Side-chain swaps in a minibinder against a bacterial FlgO domain-containing protein

An isoleucine on a strand of the target, a bacterial FlgO domain-containing protein, lay ringed by side chains from the third helix of an 83-residue minibinder. All structures and outcomes here were computed by structure prediction, and none was measured in an assay.

Target sequence, possibly one domain of the protein: MISKNRKYNIQTLKYCSYCIAIFILWLSFLPGCSFPPSPNKFLKNNFEEYKIKRVAVLPFYNRSTTMAADGIVTKAFIGELYDSGKFEIEFSGNVKKFILRERIIVRKGIGSDHIKLIGKRLNVDAVIIGCVKKYESEGKKETTRIPVSSVDVRMIHADSCSILWIGQNYRRGDDYETIFGIGRIRFLADLSRIVVKELIDTIP

Starting binder: DEDEDLEDRFDRLRDRVEEKEMRLRSRPSSGRSPERRREILAAIAALKNFLDEPDAGGALSRQQRKDLIEFGERALEKAERRQ

The predicted pose of the binder on its target:
């Protein structure tokens, strides 16, 4: 009475093996990732030894042709950085008040003394500085205009002023498009959120 | 003197990056996929932009200049590595 179950189990196992083999073969034919390449990243050796816990994000410098792009992208970056859970983030209102009080001009860059002062006064381990290089729609016709977003960001250690991380990302709304226009990003704000999220994902 | 050495390193790095870009653009694409060549050229262009405009008009500290040079040198070595 014992051997009948073994015969059916062997037959079933053979068919499961064929199904598994066929499934694995089909997985081998799945198209590869169609996502664009990762952002450019530069990471200081031994980044983990700095044990960065709290960061301050300065208002980004706007080098784009679109007014208010700096505010929009800065807000998107802070939101995505918060969602990442990688750091505690100093309240942006406190950062802005400090910048105004100290008369820091982000467009002219942030000197070592100001970075160290931010670190001490806001009790942060690192300062994040960014630049919006592009925030516009390209194309001659309104129906073919595609959003373009370009953002450069760096993280600076507050105590040593060493650059810990640099990220550079450039995306077009059609970079993620697959067949029949599926995956196209039509709005600059949505594209820029993805741009900054991809940058944040490069931070260890 | 040490500032002069860093400036010389920075200038040499910029020259190497520009030379690498020129070499890649003038080479036939045989033996490489067009997508990989395009990726390498995009990375070189990003590095060149990084070296030419490392800050939005900021005064870089000596430590930050050293860090930028080290990042650039590592990135270029990676791009020069044979497949």
């Amino acid at each position: 009475m014992i051997s009948k179950n073994r015969k059916y189990n062997i037959q079933t196992l053979k068919y499961c093996s064929y199904c598994i083999a066929i499934f694995i073969l089909w997985l081998s034919f799945l198209p590869g990732c169609s996502f664009p390449p990762s952002p450019n990243k530069f990471l200081k050796n031994n980044f983990e030894e700095y044990k960065i816990k709290r960061v301050a994000v300065l208002p980004f410098y706007n080098r784009s042709t679109t007014m208010a792009a700096d505010g929009i992208v800065t807000k998107a970056f802070i939101g995505e950085l918060y969602d990442s859970g990688k750091f505690e983030i100093e309240f942006s209102g406190n950062v802005k008040k400090f910048i105004l009080r100290e008369r820091i001009i982000v467009r002219k860059g942030i000197g070592s003394d100001h970075i160290k002062l931010i670190g001490k006064r806001l009790n942060v381990d690192a300062v994040i500085i960014g630049c919006v290089k592009k925030y516009e729609s390209e194309g001659k016709k309104e129906t073919t205009r595609i959003p373009v977003s370009s953002v450069d960001v760096r993280m600076i250690h507050a105590d040593s002023c060493s650059i810990l991380w640099i990220g550079q990302n450039y995306r077009r709304g059609d970079d993620y498009e697959t067949i029949f226009g599926i995956g196209r990003i039509r709005f600059l704000a949505d594209l820029s959120r993805i741009v900054v999220k991809e940058l944040i994902d490069t931070i260890p | 003197d040490e500032d002069e050495d860093l400036e010389d390193r920075f200038d040499r790095l910029r020259d190497r990056v520009e030379e690498k870009e020129m070499r890649l653009r003038s080479r036939p694409s045989s033996g490489r996929s067009p997508e990989r060549r395009r990726e390498i050229l995009a990375a070189i262009a990003a590095l060149k932009n990084f070296l030419d405009e490392p800050d939005a008009g900021g005064a870089l500290s000596r430590q930050q200049r050293k860090d930028l040079i080290e990042f650039g040198e590592r990135a270029l070595e990676k791009a020069e590595r044979r497949q």

That isoleucine was Ile163, and the binder's Gln64, Asp67, Leu68 and Phe71 surrounded it. The binder's second helix crossed the target's Asn40, Phe42 and Ile166 and reached its Arg63 and Lys133. Each mutant was compared with the baseline, meaning the best binder up to that point.

The first mutant had histidine in place of Leu47, which rested on the target's Phe42, and phenylalanine in place of Gln63, which lay against its Ser162. The pair was predicted to be deleterious. The binder could not be placed with confidence, perhaps because a polar ring suited Phe42 less well than leucine, though either swap could have been responsible.

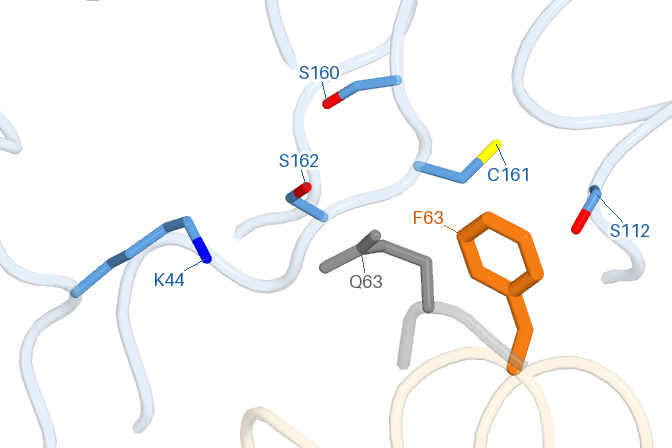
Phenylalanine in place of Gln63, overlaid on the earlier pose near target Cys161 and Ser162, with the old side chain gray, the new one orange and target residues blue. Each close-up shows one of several predicted models, with close polar atoms joined by dashes; the text goes by what most predictions agree on, which may be fewer bonds.

Next came valine in place of Ala56, which grazed target Arg107 and Lys108, and asparagine in place of Ser61, a loop residue just within reach of target Ser112 and Cys161. The predicted effect was deleterious. Val56 met the target's Cys131 and Asn61 hydrogen-bonded to its Ser112, so the contacts did not explain the loss.

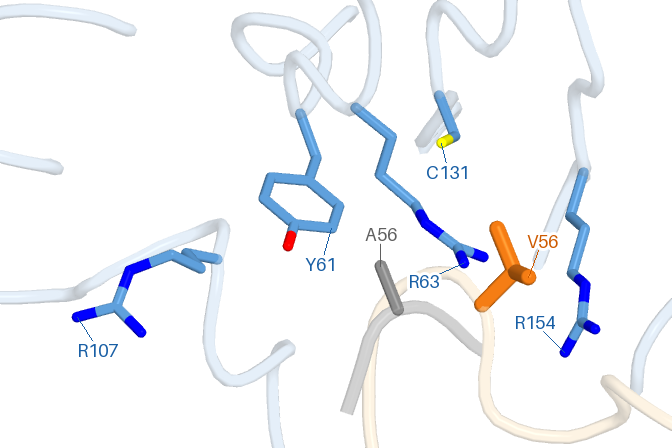
Valine in place of Ala56, with target Arg107 and Cys131.

Another mutant put arginine in place of Glu53, asparagine in place of Asp55, threonine in place of Asp67 and lysine in place of Arg74. Glu53 and Asp67 had formed salt bridges with target Arg63 and Lys44, Arg74 had hydrogen-bonded to target Asn45 and the Leu43 backbone, and Asp55 had no steady partner. This set was predicted to be deleterious, and no reliable pose emerged. Removing acids that faced basic residues was a likely cause.

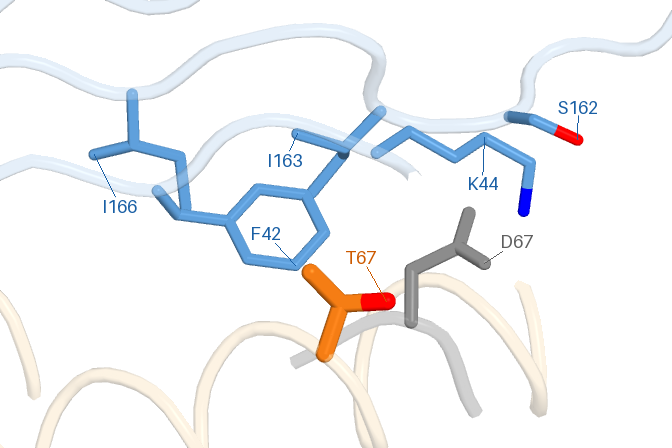
Threonine in place of Asp67, beside target Lys44, Ser162 and Ile163.

Tyrosine in place of Phe50 was paired with tryptophan in place of Phe71. Both old rings touched the target's Ile166, and Phe71 also lay against its Phe42, Leu43, Lys44 and Ile163. The prediction was strongly deleterious, with the binder's position left uncertain. The larger indole may not have fitted the space that Phe71 filled.

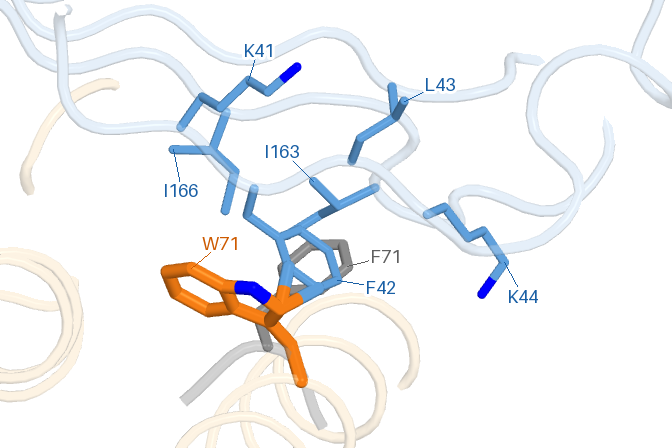
Tryptophan in place of Phe71, among target Phe42, Ile163 and Ile166.

Then came asparagine in place of Ala46, glutamine in place of Asp55, tryptophan in place of Gly57 and phenylalanine in place of Asp67. Ala46 had touched target Asn40, Asp67 had held target Lys44 and the Ile163 backbone, and the other two made no lasting contact. Together they were predicted to be strongly deleterious. No convincing complex formed, plausibly because phenylalanine can supply neither aspartate's salt bridge nor its hydrogen bond.

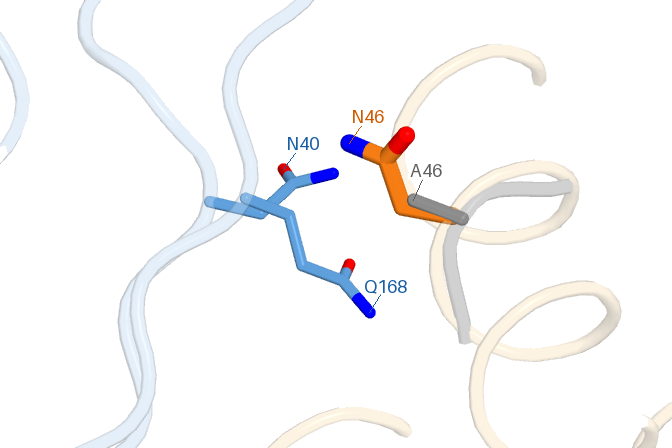
Asparagine in place of Ala46, overlaid on the earlier pose by target Asn40 and Gln168.

Glutamate went in place of both Asp67 and Phe71, neighbours on the third helix that shared target Lys44 and Ile163. This was predicted to be highly deleterious, and the binder found no dependable placement. A carboxylate among hydrophobic side chains is costly to strip of water, which probably mattered more than lengthening the acid at 67.

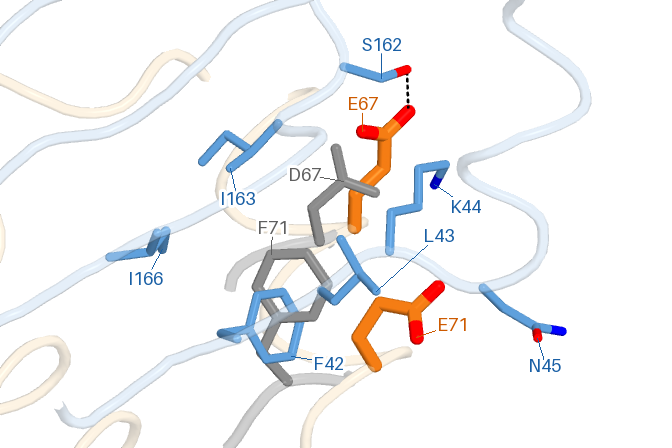
Glutamate in place of Phe71 and Asp67, with target Phe42, Lys44 and Ile163.

The next mutant carried leucine in place of Ala46, tryptophan in place of Pro54 and glutamine in place of Arg74. Ala46 had sat on target Asn40, Arg74 had bonded to target Leu43 and Asn45, and Pro54 had no regular contact. The predicted effect was neutral. Leu46 extended to the target's Phe42 and Gln168, Gln74 only brushed its Asn45, and Trp54 stayed unengaged. Added packing may have offset the lost hydrogen bonds, and the baseline stood.

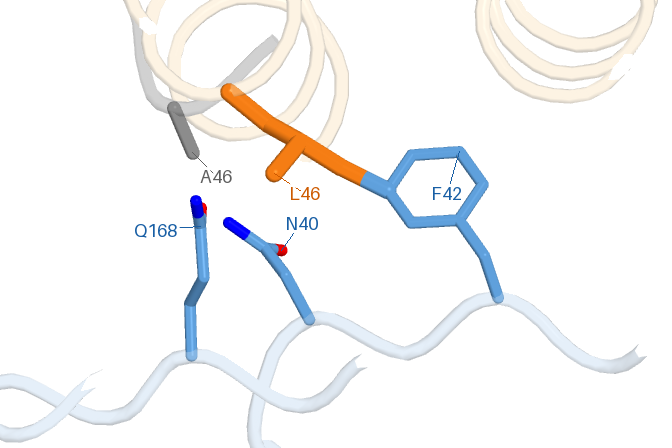
Leucine in place of Ala46, with target Asn40, Phe42 and Gln168.

Aspartate in place of Glu39, which had no steady partner, came with alanine in place of Leu68, which leaned on target Ile163. These swaps were predicted to be strongly deleterious. The pose became uncertain, most likely because a methyl group could not cover the isoleucine as leucine had.

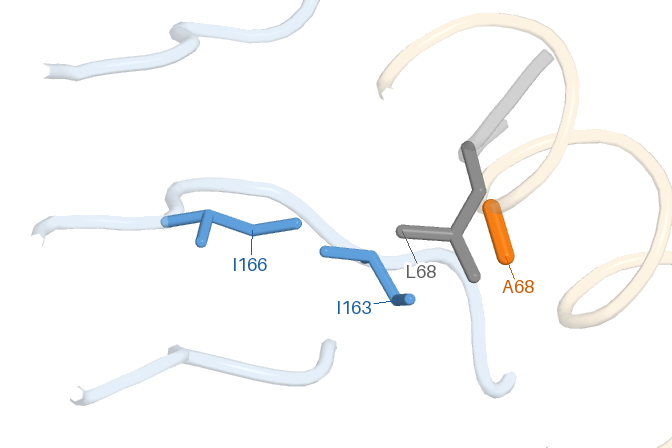
Alanine in place of Leu68, near target Ile163 and Ile166.

Arginine in place of Gln63, serine in place of Gln64 and methionine in place of Leu68 followed. The first of the old residues had touched target Ser162, and the others target Ile163. The mutant was predicted to be highly deleterious and gave no trustworthy pose. This stretch of helix may have depended on a close fit of shape, which hydrophobicity at 68 did not by itself preserve.

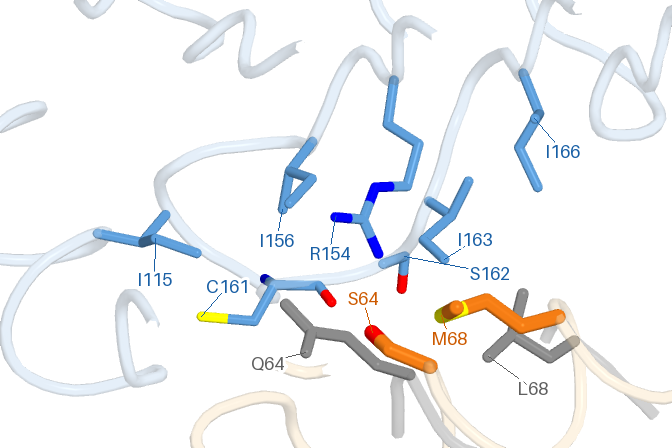
Serine in place of Gln64 and methionine in place of Leu68, around target Cys161, Ser162 and Ile163.

Glutamine in place of Phe50 and histidine in place of Phe71 altered the rings that met target Ile166. The predicted result was strongly deleterious, without a well-defined complex. Histidine is smaller and more polar than phenylalanine, and at 71 it probably matched the target's Phe42 and isoleucines poorly.

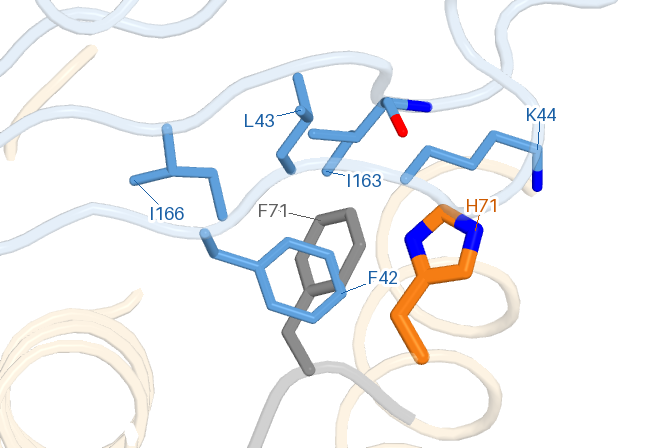
Histidine in place of Phe71, with target Phe42, Ile163 and Ile166.

A further mutant had arginine in place of Glu35, glutamate in place of Asn49, serine in place of Phe50 and phenylalanine in place of Ala79. Asn49 had hydrogen-bonded to target Lys133 and Phe50 had covered target Ile166, while the other two had no stable contact. The combination was predicted to be beneficial and became the baseline. Of the new residues only Ser50 steadily engaged the target, hydrogen-bonding to its Arg154. The binder's Leu47 now reached target Ile166, and its Ala43 settled on target Asn40. The ring at 50 was thus dispensable here, which pointed toward position 71 as the trouble in the earlier paired swaps.

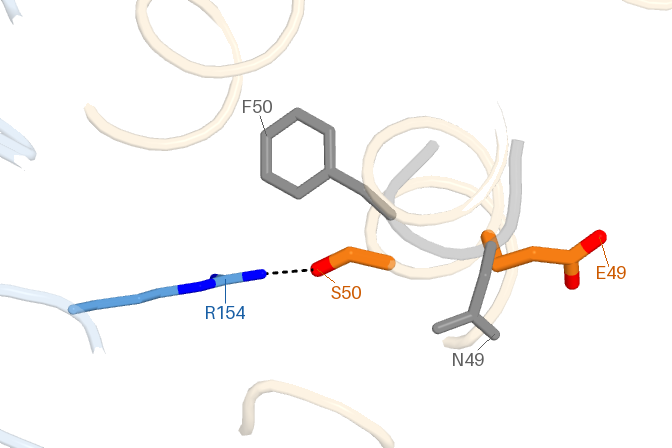
Serine in place of Phe50 and glutamate in place of Asn49, with target Arg154 and the old binder overlaid on the new pose.

On this baseline, methionine went in place of Leu68 and leucine in place of Phe71, both of which touched target Ile163, with Phe71 also spanning target Phe42 to Lys44 and Ile166. The pair was predicted to be strongly deleterious. The binder lost its defined position although both residues stayed hydrophobic, suggesting that shape mattered as well.

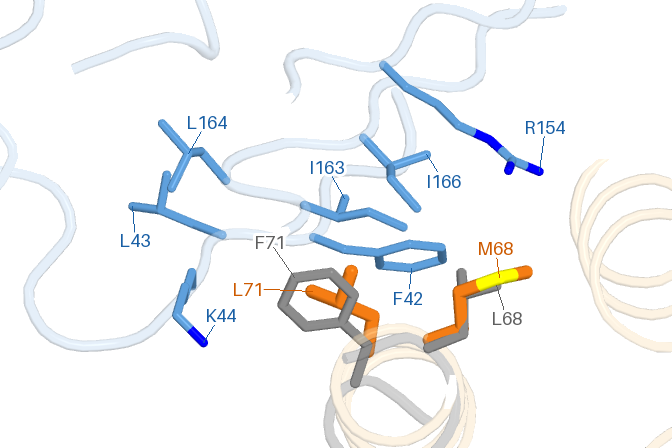
Leucine in place of Phe71 and methionine in place of Leu68, with target Phe42, Ile163 and Ile166.

Histidine in place of Glu39 was tried with leucine in place of Ala59. Glu39 had skimmed the target's Pro37 and Asn40, and Ala59, in a binder loop, the target's Lys108, Ile110 and Gly111. The prediction was beneficial, and both swaps were carried forward. In a shifted pose, His39 lay against target Pro37, Tyr170 and Arg171 and hydrogen-bonded to target Asp175 and the Tyr170 backbone, while Leu59 rested on target Gly109. The binder's Arg35 reached the backbone of target Asp174 and Asp175, although its Ala43 and Leu47 left target Phe42. Trading an acid for histidine may have eased the approach to that acidic loop.

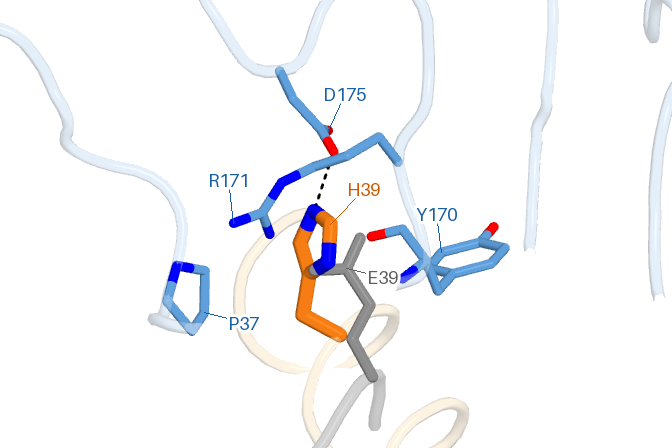
Histidine in place of Glu39, with target Pro37, Tyr170, Arg171 and Asp175 and the old binder overlaid on the new pose.

Next were isoleucine in place of Arg35, leucine in place of Ala46, arginine in place of Glu49 and isoleucine in place of Arg82. Arg35 had bonded to the target's acidic loop, Ala46 had met target Gln168, Glu49 had bridged target Arg63 and Lys133, and Arg82 had grazed target Pro37. This mutant was predicted to be deleterious. The pose moved, Ile35 touched target Pro37 and Asp175 without hydrogen bonds, Leu46 met target Asp152 and Gln168, and Ile82 had no steady contact. Arg49 paired with target Asp152 but sat close to the positive Arg63 and Lys133. That repulsion and the lost bonds to the loop probably both contributed.

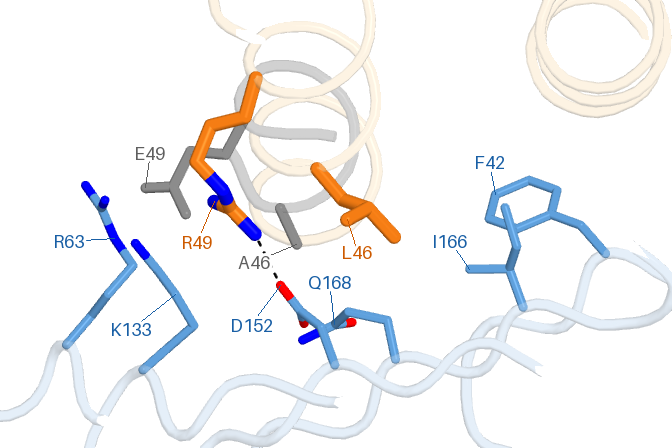
Leucine in place of Ala46 and arginine in place of Glu49, with target Arg63, Lys133, Asp152 and Gln168.

Leucine in place of Val17, glycine in place of Ala46 and serine in place of Ala75 came together. Only Ala46 had steadily engaged the target, through packing and a backbone hydrogen bond to its Gln168. The set was predicted to be beneficial and became the baseline. Ser75 hydrogen-bonded to target Asn40, Gly46 made only glancing contact, and Leu17, on the first helix, had no partner. The binder's Ala43 picked up target Asn40 and Gln168, and His39 bonded to the target's Ser38 backbone, while some links to the acidic loop were lost. The new hydroxyl may have helped, or glycine may have let the helix settle differently.

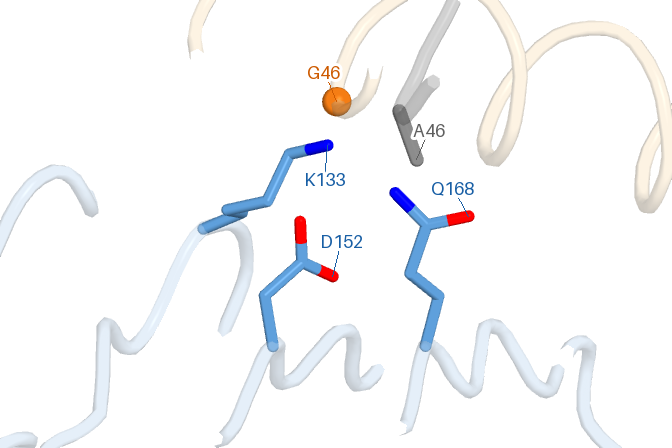
Glycine in place of Ala46, with target Lys133, Asp152 and Gln168.

In the binder's loops, glycine went in place of Arg27, threonine in place of Ser61 and glutamine in place of Arg82. Ser61 had lightly touched target Ser112 and Cys161, and the arginines had no persistent contact. The swaps were predicted to be neutral and were not kept. Contacts at all three positions were unchanged, as might be expected at or beyond the rim of the interface.

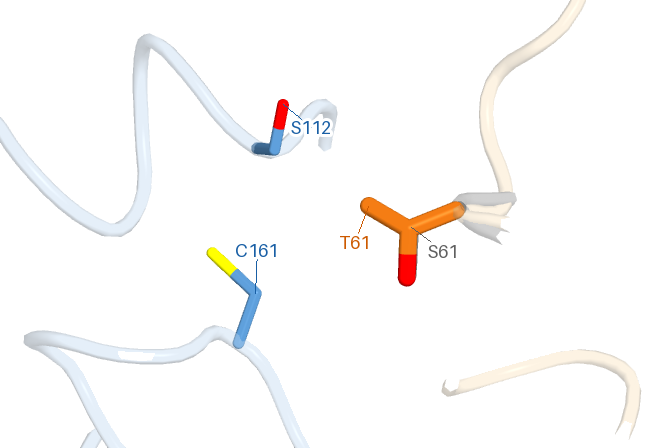
Threonine in place of Ser61, near target Ser112 and Cys161.

The best design therefore carried Leu17, Arg35, His39, Gly46, Glu49, Ser50, Leu59, Ser75 and Phe79. Together these were predicted to be strongly beneficial relative to the start, and the interface was modelled with confidence.

Final binder: DEDEDLEDRFDRLRDRLEEKEMRLRSRPSSGRSPRRRRHILAAIAGLKESLDEPDAGGLLSRQQRKDLIEFGERSLEKFERRQ

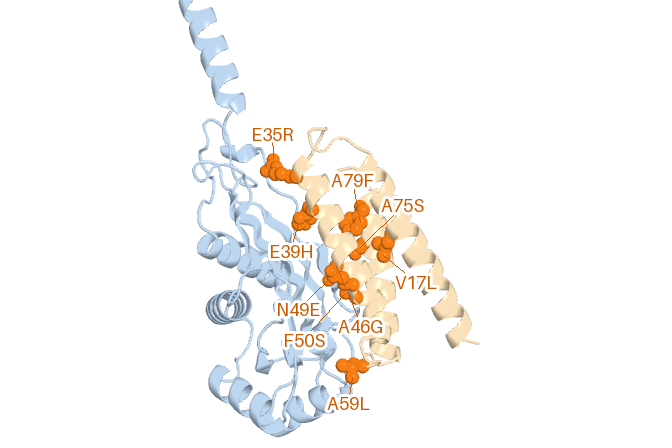
The whole final complex, with the target pale blue, the binder pale orange and side chains that differ from the start as orange spheres.

Since swaps always came in groups, the preferences at single positions remained inferences. Above all, the predictions favored keeping the core of the binder's third helix: Phe71 against target Phe42 and Ile166, Leu68 and Gln64 on target Ile163, and Asp67 holding target Lys44 and the Ile163 backbone. Around it they favored polar partners, with serine at 50 for target Arg154, serine at 75 for target Asn40, and acids at 49 and 53 for target Arg63 and Arg154. Arginine at 35, histidine at 39 and leucine at 59 extended the binder onto the target's loops, and the best design had no side chain at 46. The predictions argued against positive charge at 49 or 53, against losing the aspartate at 67, and most of all against reshaping 68 or 71, even with other hydrophobic residues.